# Helix Mutations in a Minibinder Against a Mycena WD-like Domain Protein

The target is a WD-like domain-containing protein from the fungal genus Mycena; the chain shown may be only one domain of it.

Target sequence: MRVPATPPQIICQELVNNLAANPRNNVGDLPRAVCLGQSRNECCVSWSAGVGNIPQGDLSSAASQVLGGCTEGLVVSGLARNVQLGGKCVTECLSNRVDGCS

The site centers on a short target helix, Q9 to E14, which offers the greasy residues I10 and I11 beside the polar Q9, Q13 and E14. Around it lie the N-terminal loop (M1 to P8), a loop carrying R40 and N41, and another running from T71 to V75.

The binder is a 91-residue helical minibinder that meets this site with helices 1 and 3.

Starting design: SEVQEIKAYVEQALDVAKILIAKLKKVPPTKMNQYLLREAKKHKKQAKALIKKAQANIDSKDPKIISALRKTAKRIEKKLVKVQNLLIANN

In the starting model, binder residues I19, L20 and I88 cover the target helix, while V16, L80 and V81 sit against target L74. Binder D15 and K23 form salt bridges with target R40 and E14, and binder Q84 hydrogen-bonds to target Q9. Structures and outcomes alike are computed, not measured: each mutant is judged by how good its interface looks in a predicted model.

## 1. R70K

The R70K mutant performs on a par with the starting design in silico, so the current lead is unchanged. On helix 3, R70 rests against target M1; K70 hardly reaches it. Charge is conserved, and the weakened contact seems to matter little to the prediction. Binder V16 also picks up target P8.

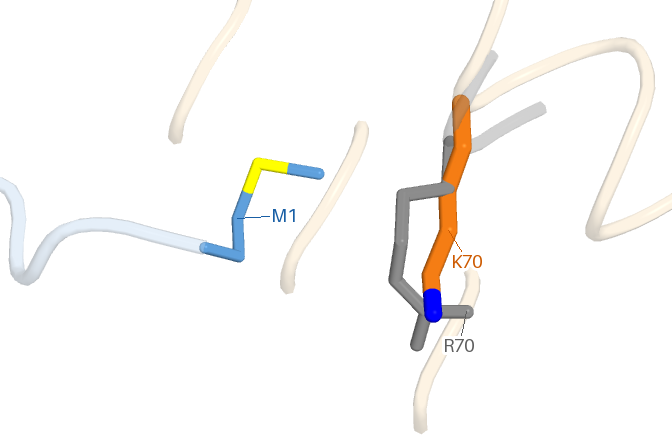
Close-up of R70K beside target M1, with the old side chain gray, the new one orange and the target's residues blue. These views use one predicted model apiece and draw its polar contacts as dashes; some don't hold up in repeat predictions, and the text doesn't count them.

## 2. E77A

E77A underperforms the current lead in silico and is dropped. Helix 3 residue E77 lies against target L74, a contact that nearly vanishes with A77. The likely reason is size: alanine is too short to replace what glutamate covers. A new contact between binder A8 and target V3 does not make up for it.

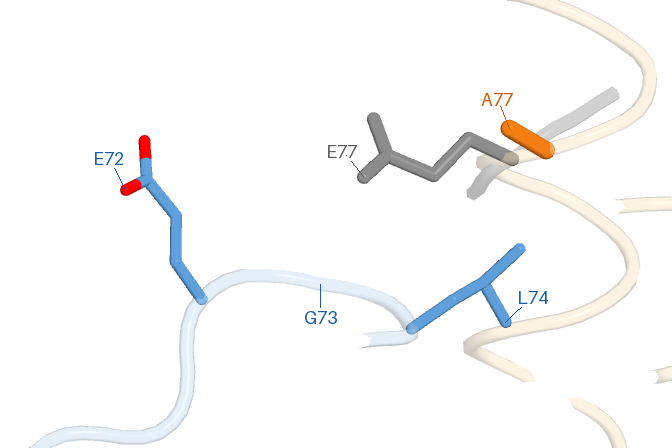
Close-up of E77A near target residues E72, G73 and L74.

## 3. A8L/E77R

Combining A8L on helix 1 with E77R on helix 3 gives a mutant level with the current lead in silico, and the lead stays. L8 only grazes target V3, where A8 has no steady contact. R77 keeps the contact with target L74 despite its reversed charge, perhaps because it is long enough to do so. Elsewhere, binder V81 gains target E72 while Q84 loses its packing against Q9. The two mutations are not separated here.

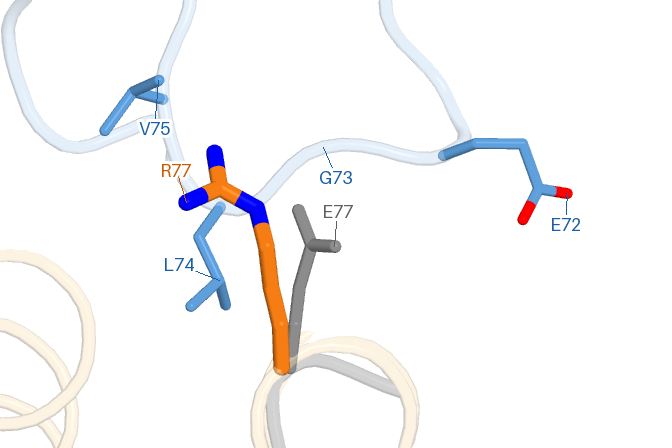
Close-up of E77R near target residues E72, G73, L74 and V75.

## 4. K74L/Q84R

The double mutant K74L/Q84R, both changes on helix 3, outperforms the current lead in silico and replaces it. K74 has no steady target contact, whereas L74 of the binder settles against target M1. Q84 already hydrogen-bonds to target Q9; R84 keeps that bond, adds one to the backbone of G73 and extends over I10. Arginine's length and several polar groups plausibly allow this wider reach, but the pair alone cannot show which mutation earns the gain.

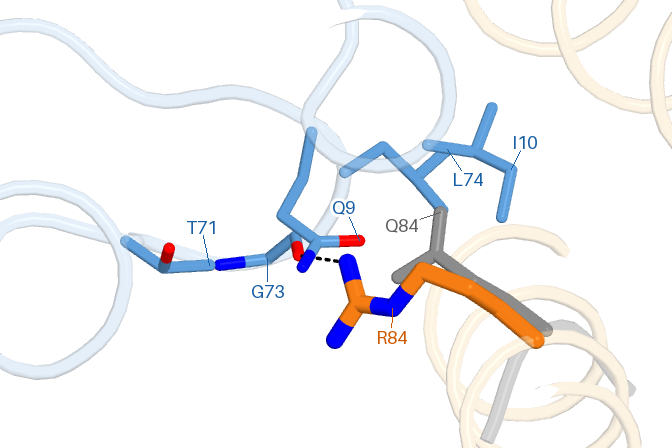
Close-up of Q84R near target residues Q9, I10, T71, G73 and L74.

## 5. Q12M/R84Q

Q12M/R84Q falls far below the current lead in silico and is not kept. On helix 1, Q12 hydrogen-bonds to the backbone of target T6; M12 gives that up and leans on target L74 and V75 instead. On helix 3, Q84 still touches target Q9 but loses the hydrogen bonds to Q9 and the G73 backbone, along with the I10 contact. Lost polar contacts at both positions may explain the drop, though their shares are unresolved.

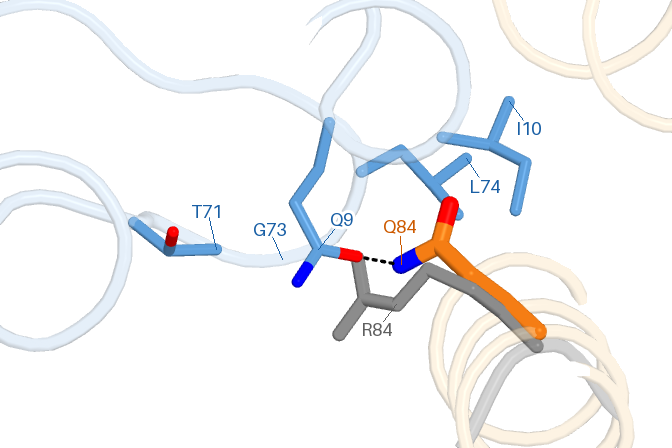
Close-up of R84Q near target residues Q9, I10, T71, G73 and L74.

## 6. R84H

With R84H, the mutant underperforms the current lead by a wide margin in silico; the lead stays. R84 joins target Q9, I10 and the G73 backbone. The model of the H84 mutant is too uncertain for its contacts to be read. Histidine is shorter than arginine and probably cannot serve all of those partners.

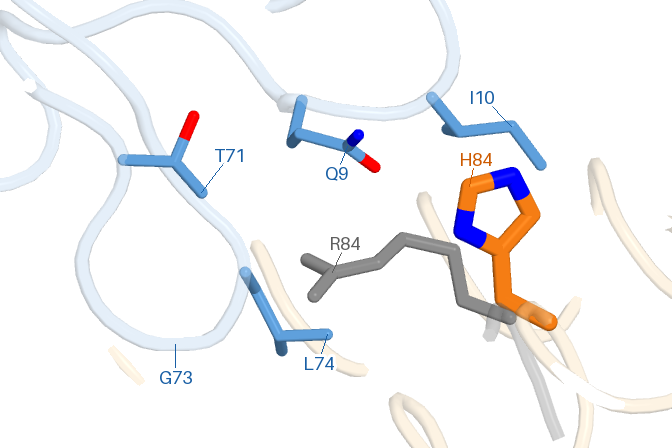
Close-up of R84H near target residues Q9, I10, T71, G73 and L74.

## 7. V10G

V10G outperforms the current lead in silico and becomes the new one. Neither V10 nor G10, on helix 1, has a steady target contact. Elsewhere, binder E77 adds target G73, but Q12 loses its hydrogen bond to the T6 backbone and V16 loses P8. These contacts do not explain the gain, which is all the more surprising because glycine usually loosens a helix.

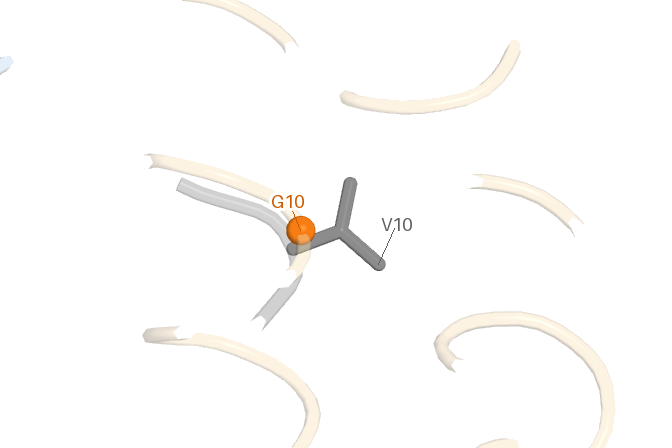
Close-up of V10G, where no target residue is close enough to be drawn.

## 8. V81Y

In silico, V81Y lands far behind the current lead, which is retained. V81 is a compact helix 3 residue lying against target G73 and L74. The mutant's predicted placement is not trustworthy, so no contacts can be assigned to Y81. A plausible cause is bulk: the tyrosine ring is much larger than the valine side chain it replaces.

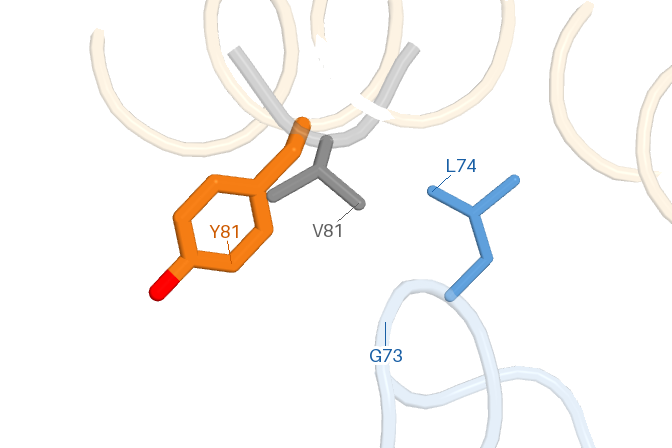
Close-up of V81Y near target residues G73 and L74.

## 9. L74V

L74V leaves the predicted performance essentially unchanged, and the current lead remains. Binder L74, introduced with K74L, touches target M1; the shorter V74 has no steady target contact. That loss carries no visible penalty, so the M1 contact at this position appears dispensable.

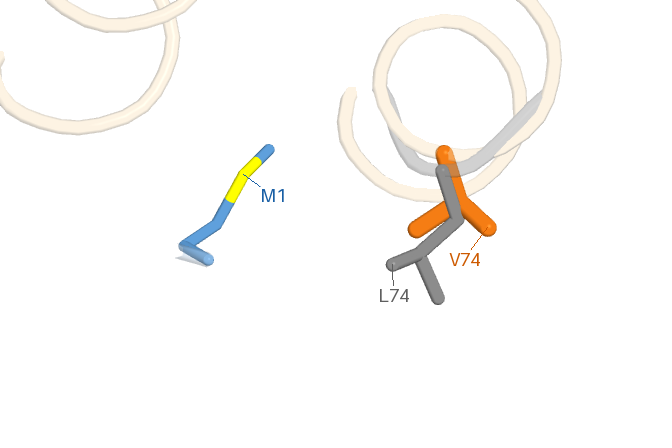
Close-up of L74V near target M1.

## 10. Y9F/E77M

Pairing Y9F on helix 1 with E77M on helix 3 produces a mutant that underperforms badly in silico, and the current lead stays. Y9 sits against target M1 and R2 and hydrogen-bonds to the R2 backbone; E77 covers G73 and L74. The mutant has no reliable predicted pose, so the new contacts are unknown. Both mutations remove a polar group, but this pair cannot say whether one or both do the damage.

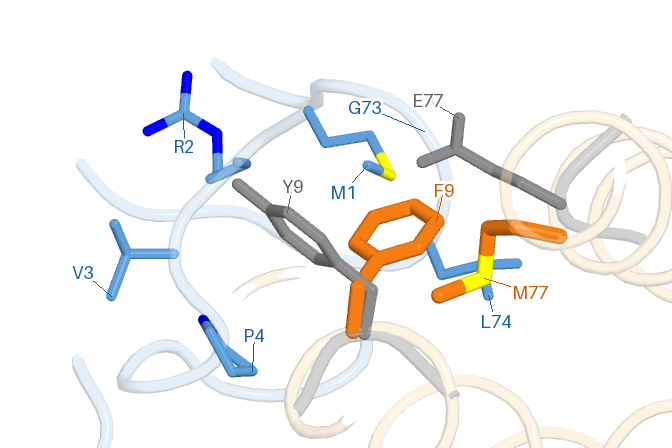
Close-up of Y9F and E77M laid onto the earlier design's pose, near target residues M1, R2, V3, P4, G73 and L74.

## 11. Y9F

Y9F on its own outperforms the current lead in silico and takes its place. F9 gives up the hydrogen bond to the R2 backbone and the R2 packing, keeps M1 and gains target L74, while binder V81 lets go of L74. A less polar ring may suit these two greasy neighbors better. The result also shifts suspicion for the previous mutant's collapse to E77M, alone or in combination.

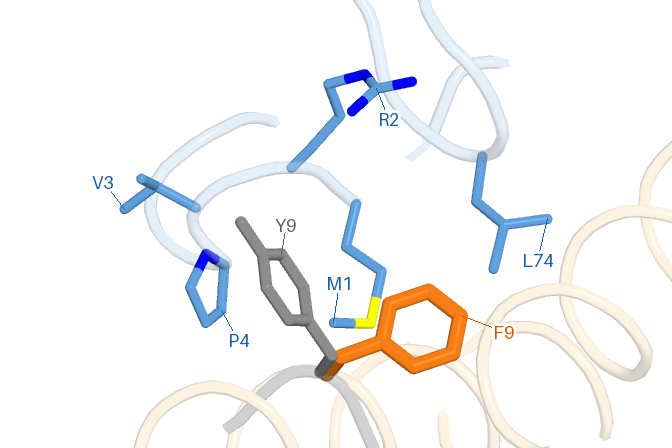
Close-up of Y9F near target residues M1, R2, V3, P4 and L74.

## 12. D15E

D15E underperforms the current lead in silico, so D15 is retained. This helix 1 aspartate forms a salt bridge with target R40 and both hydrogen-bonds to and packs against N41. E15 keeps only the hydrogen bond to N41. The charge is the same, so the extra length of glutamate probably fits this pairing less well.

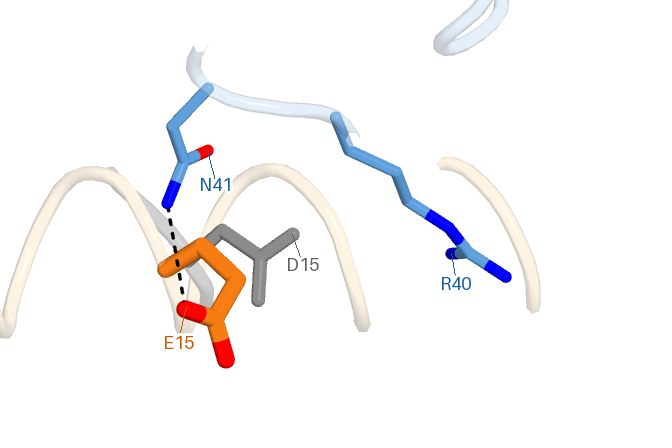
Close-up of D15E near target residues R40 and N41.

## 13. I19M

The I19M mutant also trails the current lead in silico and goes no further. Helix 1 residue I19 sits on target I11 and N41; M19 keeps both and spreads to P8 and I10. Meanwhile, binder Q12 loses its contact with V75. Broader contact at the mutated position would suggest a gain, so the contacts do not readily explain the decline.

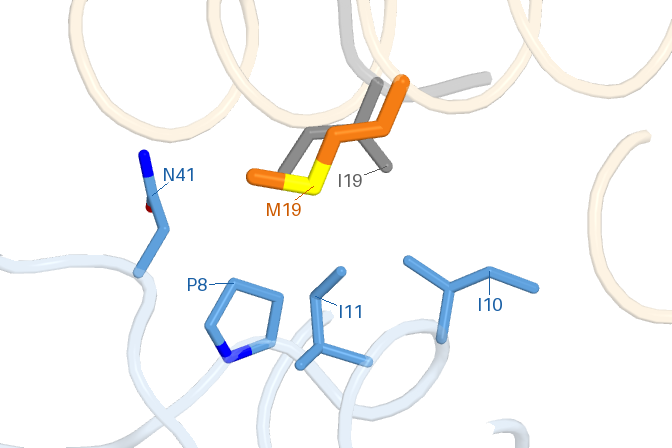
Close-up of I19M near target residues P8, I10, I11 and N41.

## 14. V81Y

Retested in the F9 background, V81Y again underperforms by a large margin in silico, and the current lead holds. V81 now touches only target G73, yet Y81 still yields no dependable pose. The repeat fits the earlier inference that tyrosine is too bulky here.

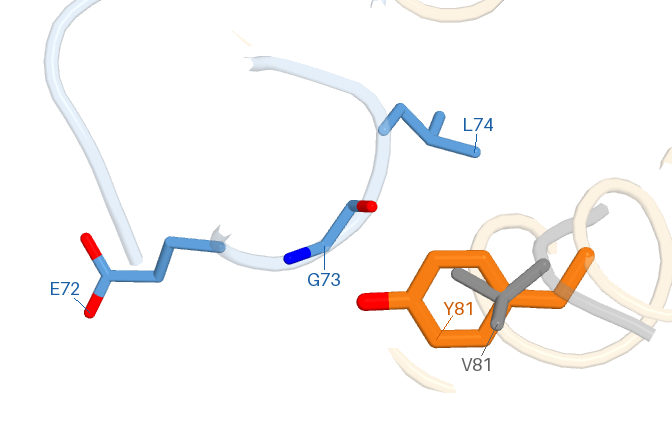
Close-up of V81Y near target residues E72, G73 and L74.

## 15. L80F/I88N

L80F/I88N, two helix 3 changes, falls far short of the current lead in silico and is set aside. L80 rests on target L74, but F80 scarcely meets it. I88 covers I10 and Q13, while N88 makes only faint contact there and with Q9. Swapping a greasy side chain for a polar one beside I10 is a likely liability, but the effects of the two mutations remain entangled. Binder I19 gains I10 without rescuing the mutant.

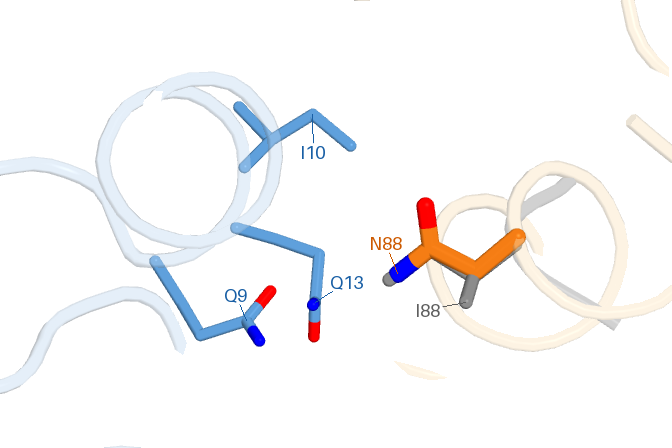
Close-up of I88N near target residues Q9, I10 and Q13.

## 16. R84Q

R84Q, now tested alone, underperforms the current lead heavily in silico; R84 stays. Q84 retains the hydrogen bond and packing with target Q9 but loses I10 and the hydrogen bond to the G73 backbone. Glutamine is polar but shorter, which plausibly costs it the farther partners. Binder V81 regains L74, with no evident benefit.

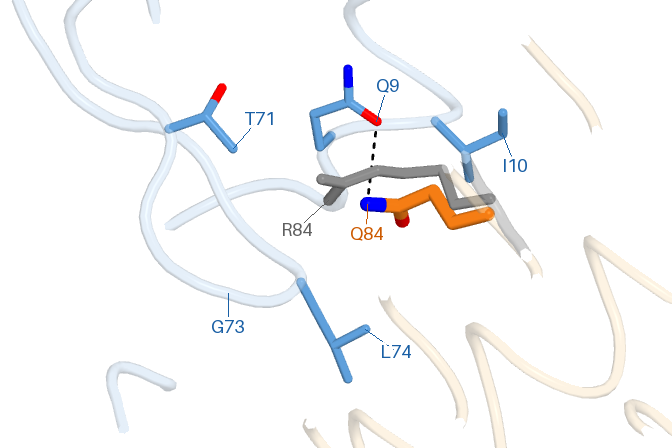
Close-up of R84Q near target residues Q9, I10, T71, G73 and L74.

## 17. A8E

A8E matches the current lead in silico and does not replace it. A8, on helix 1, has no steady target contact, and E8 makes only a marginal one with V3. With so little contact before or after, a neutral result is unsurprising.

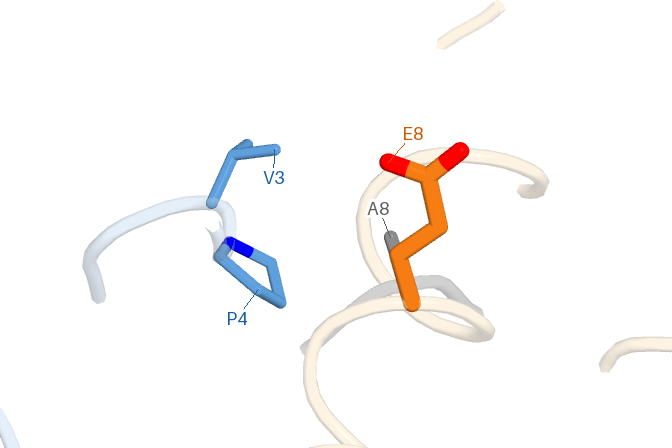
Close-up of A8E near target residues V3 and P4.

## The resulting design

The best design is the Y9F mutant, which carries Y9F/V10G/K74L/Q84R relative to the start and far outperforms it in silico.

Final design: SEVQEIKAFGEQALDVAKILIAKLKKVPPTKMNQYLLREAKKHKKQAKALIKKAQANIDSKDPKIISALRKTALRIEKKLVKVRNLLIANN

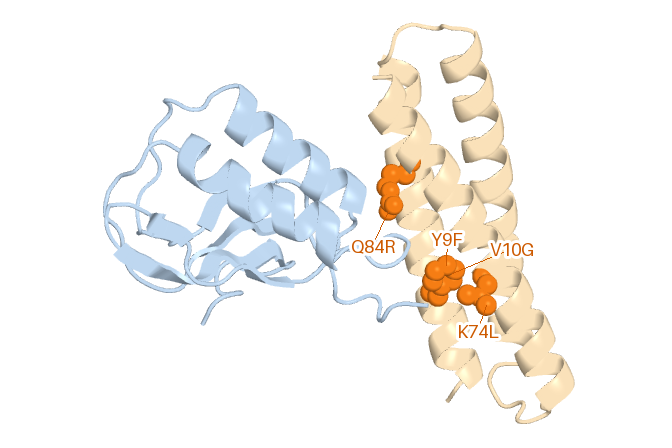
The whole final complex, with the target pale blue, the binder pale orange and the side chains that differ from the start shown as orange spheres.

## What this target wants from a binder

The predictions favor a long, polar arginine at position 84, joining target Q9, I10 and the G73 backbone. Glutamine and histidine both fare far worse there when tested alone.

Nearby, position 81 favors compact valine over tyrosine. Position 77 favors a long, charged side chain: alanine is worse, arginine is tolerated alongside A8L, and methionine is suspect, though tested only with Y9F.

On helix 1, phenylalanine at 9 suits target M1 and L74, aspartate at 15 suits R40 and N41, and isoleucine at 19 is preferred over methionine. Greasy residues at 80 and 88 look worth keeping against L74 and I10, although they were changed only together. Q12 is likewise unresolved, since its sole mutation came with R84Q.

Positions 8, 70 and 74 appear forgiving. Glycine at 10 helps for reasons the contacts do not reveal, so it is a weak basis for a general rule. The main things to avoid are bulk at 81, a shortened side chain at 84 and the loss of the R40 salt bridge.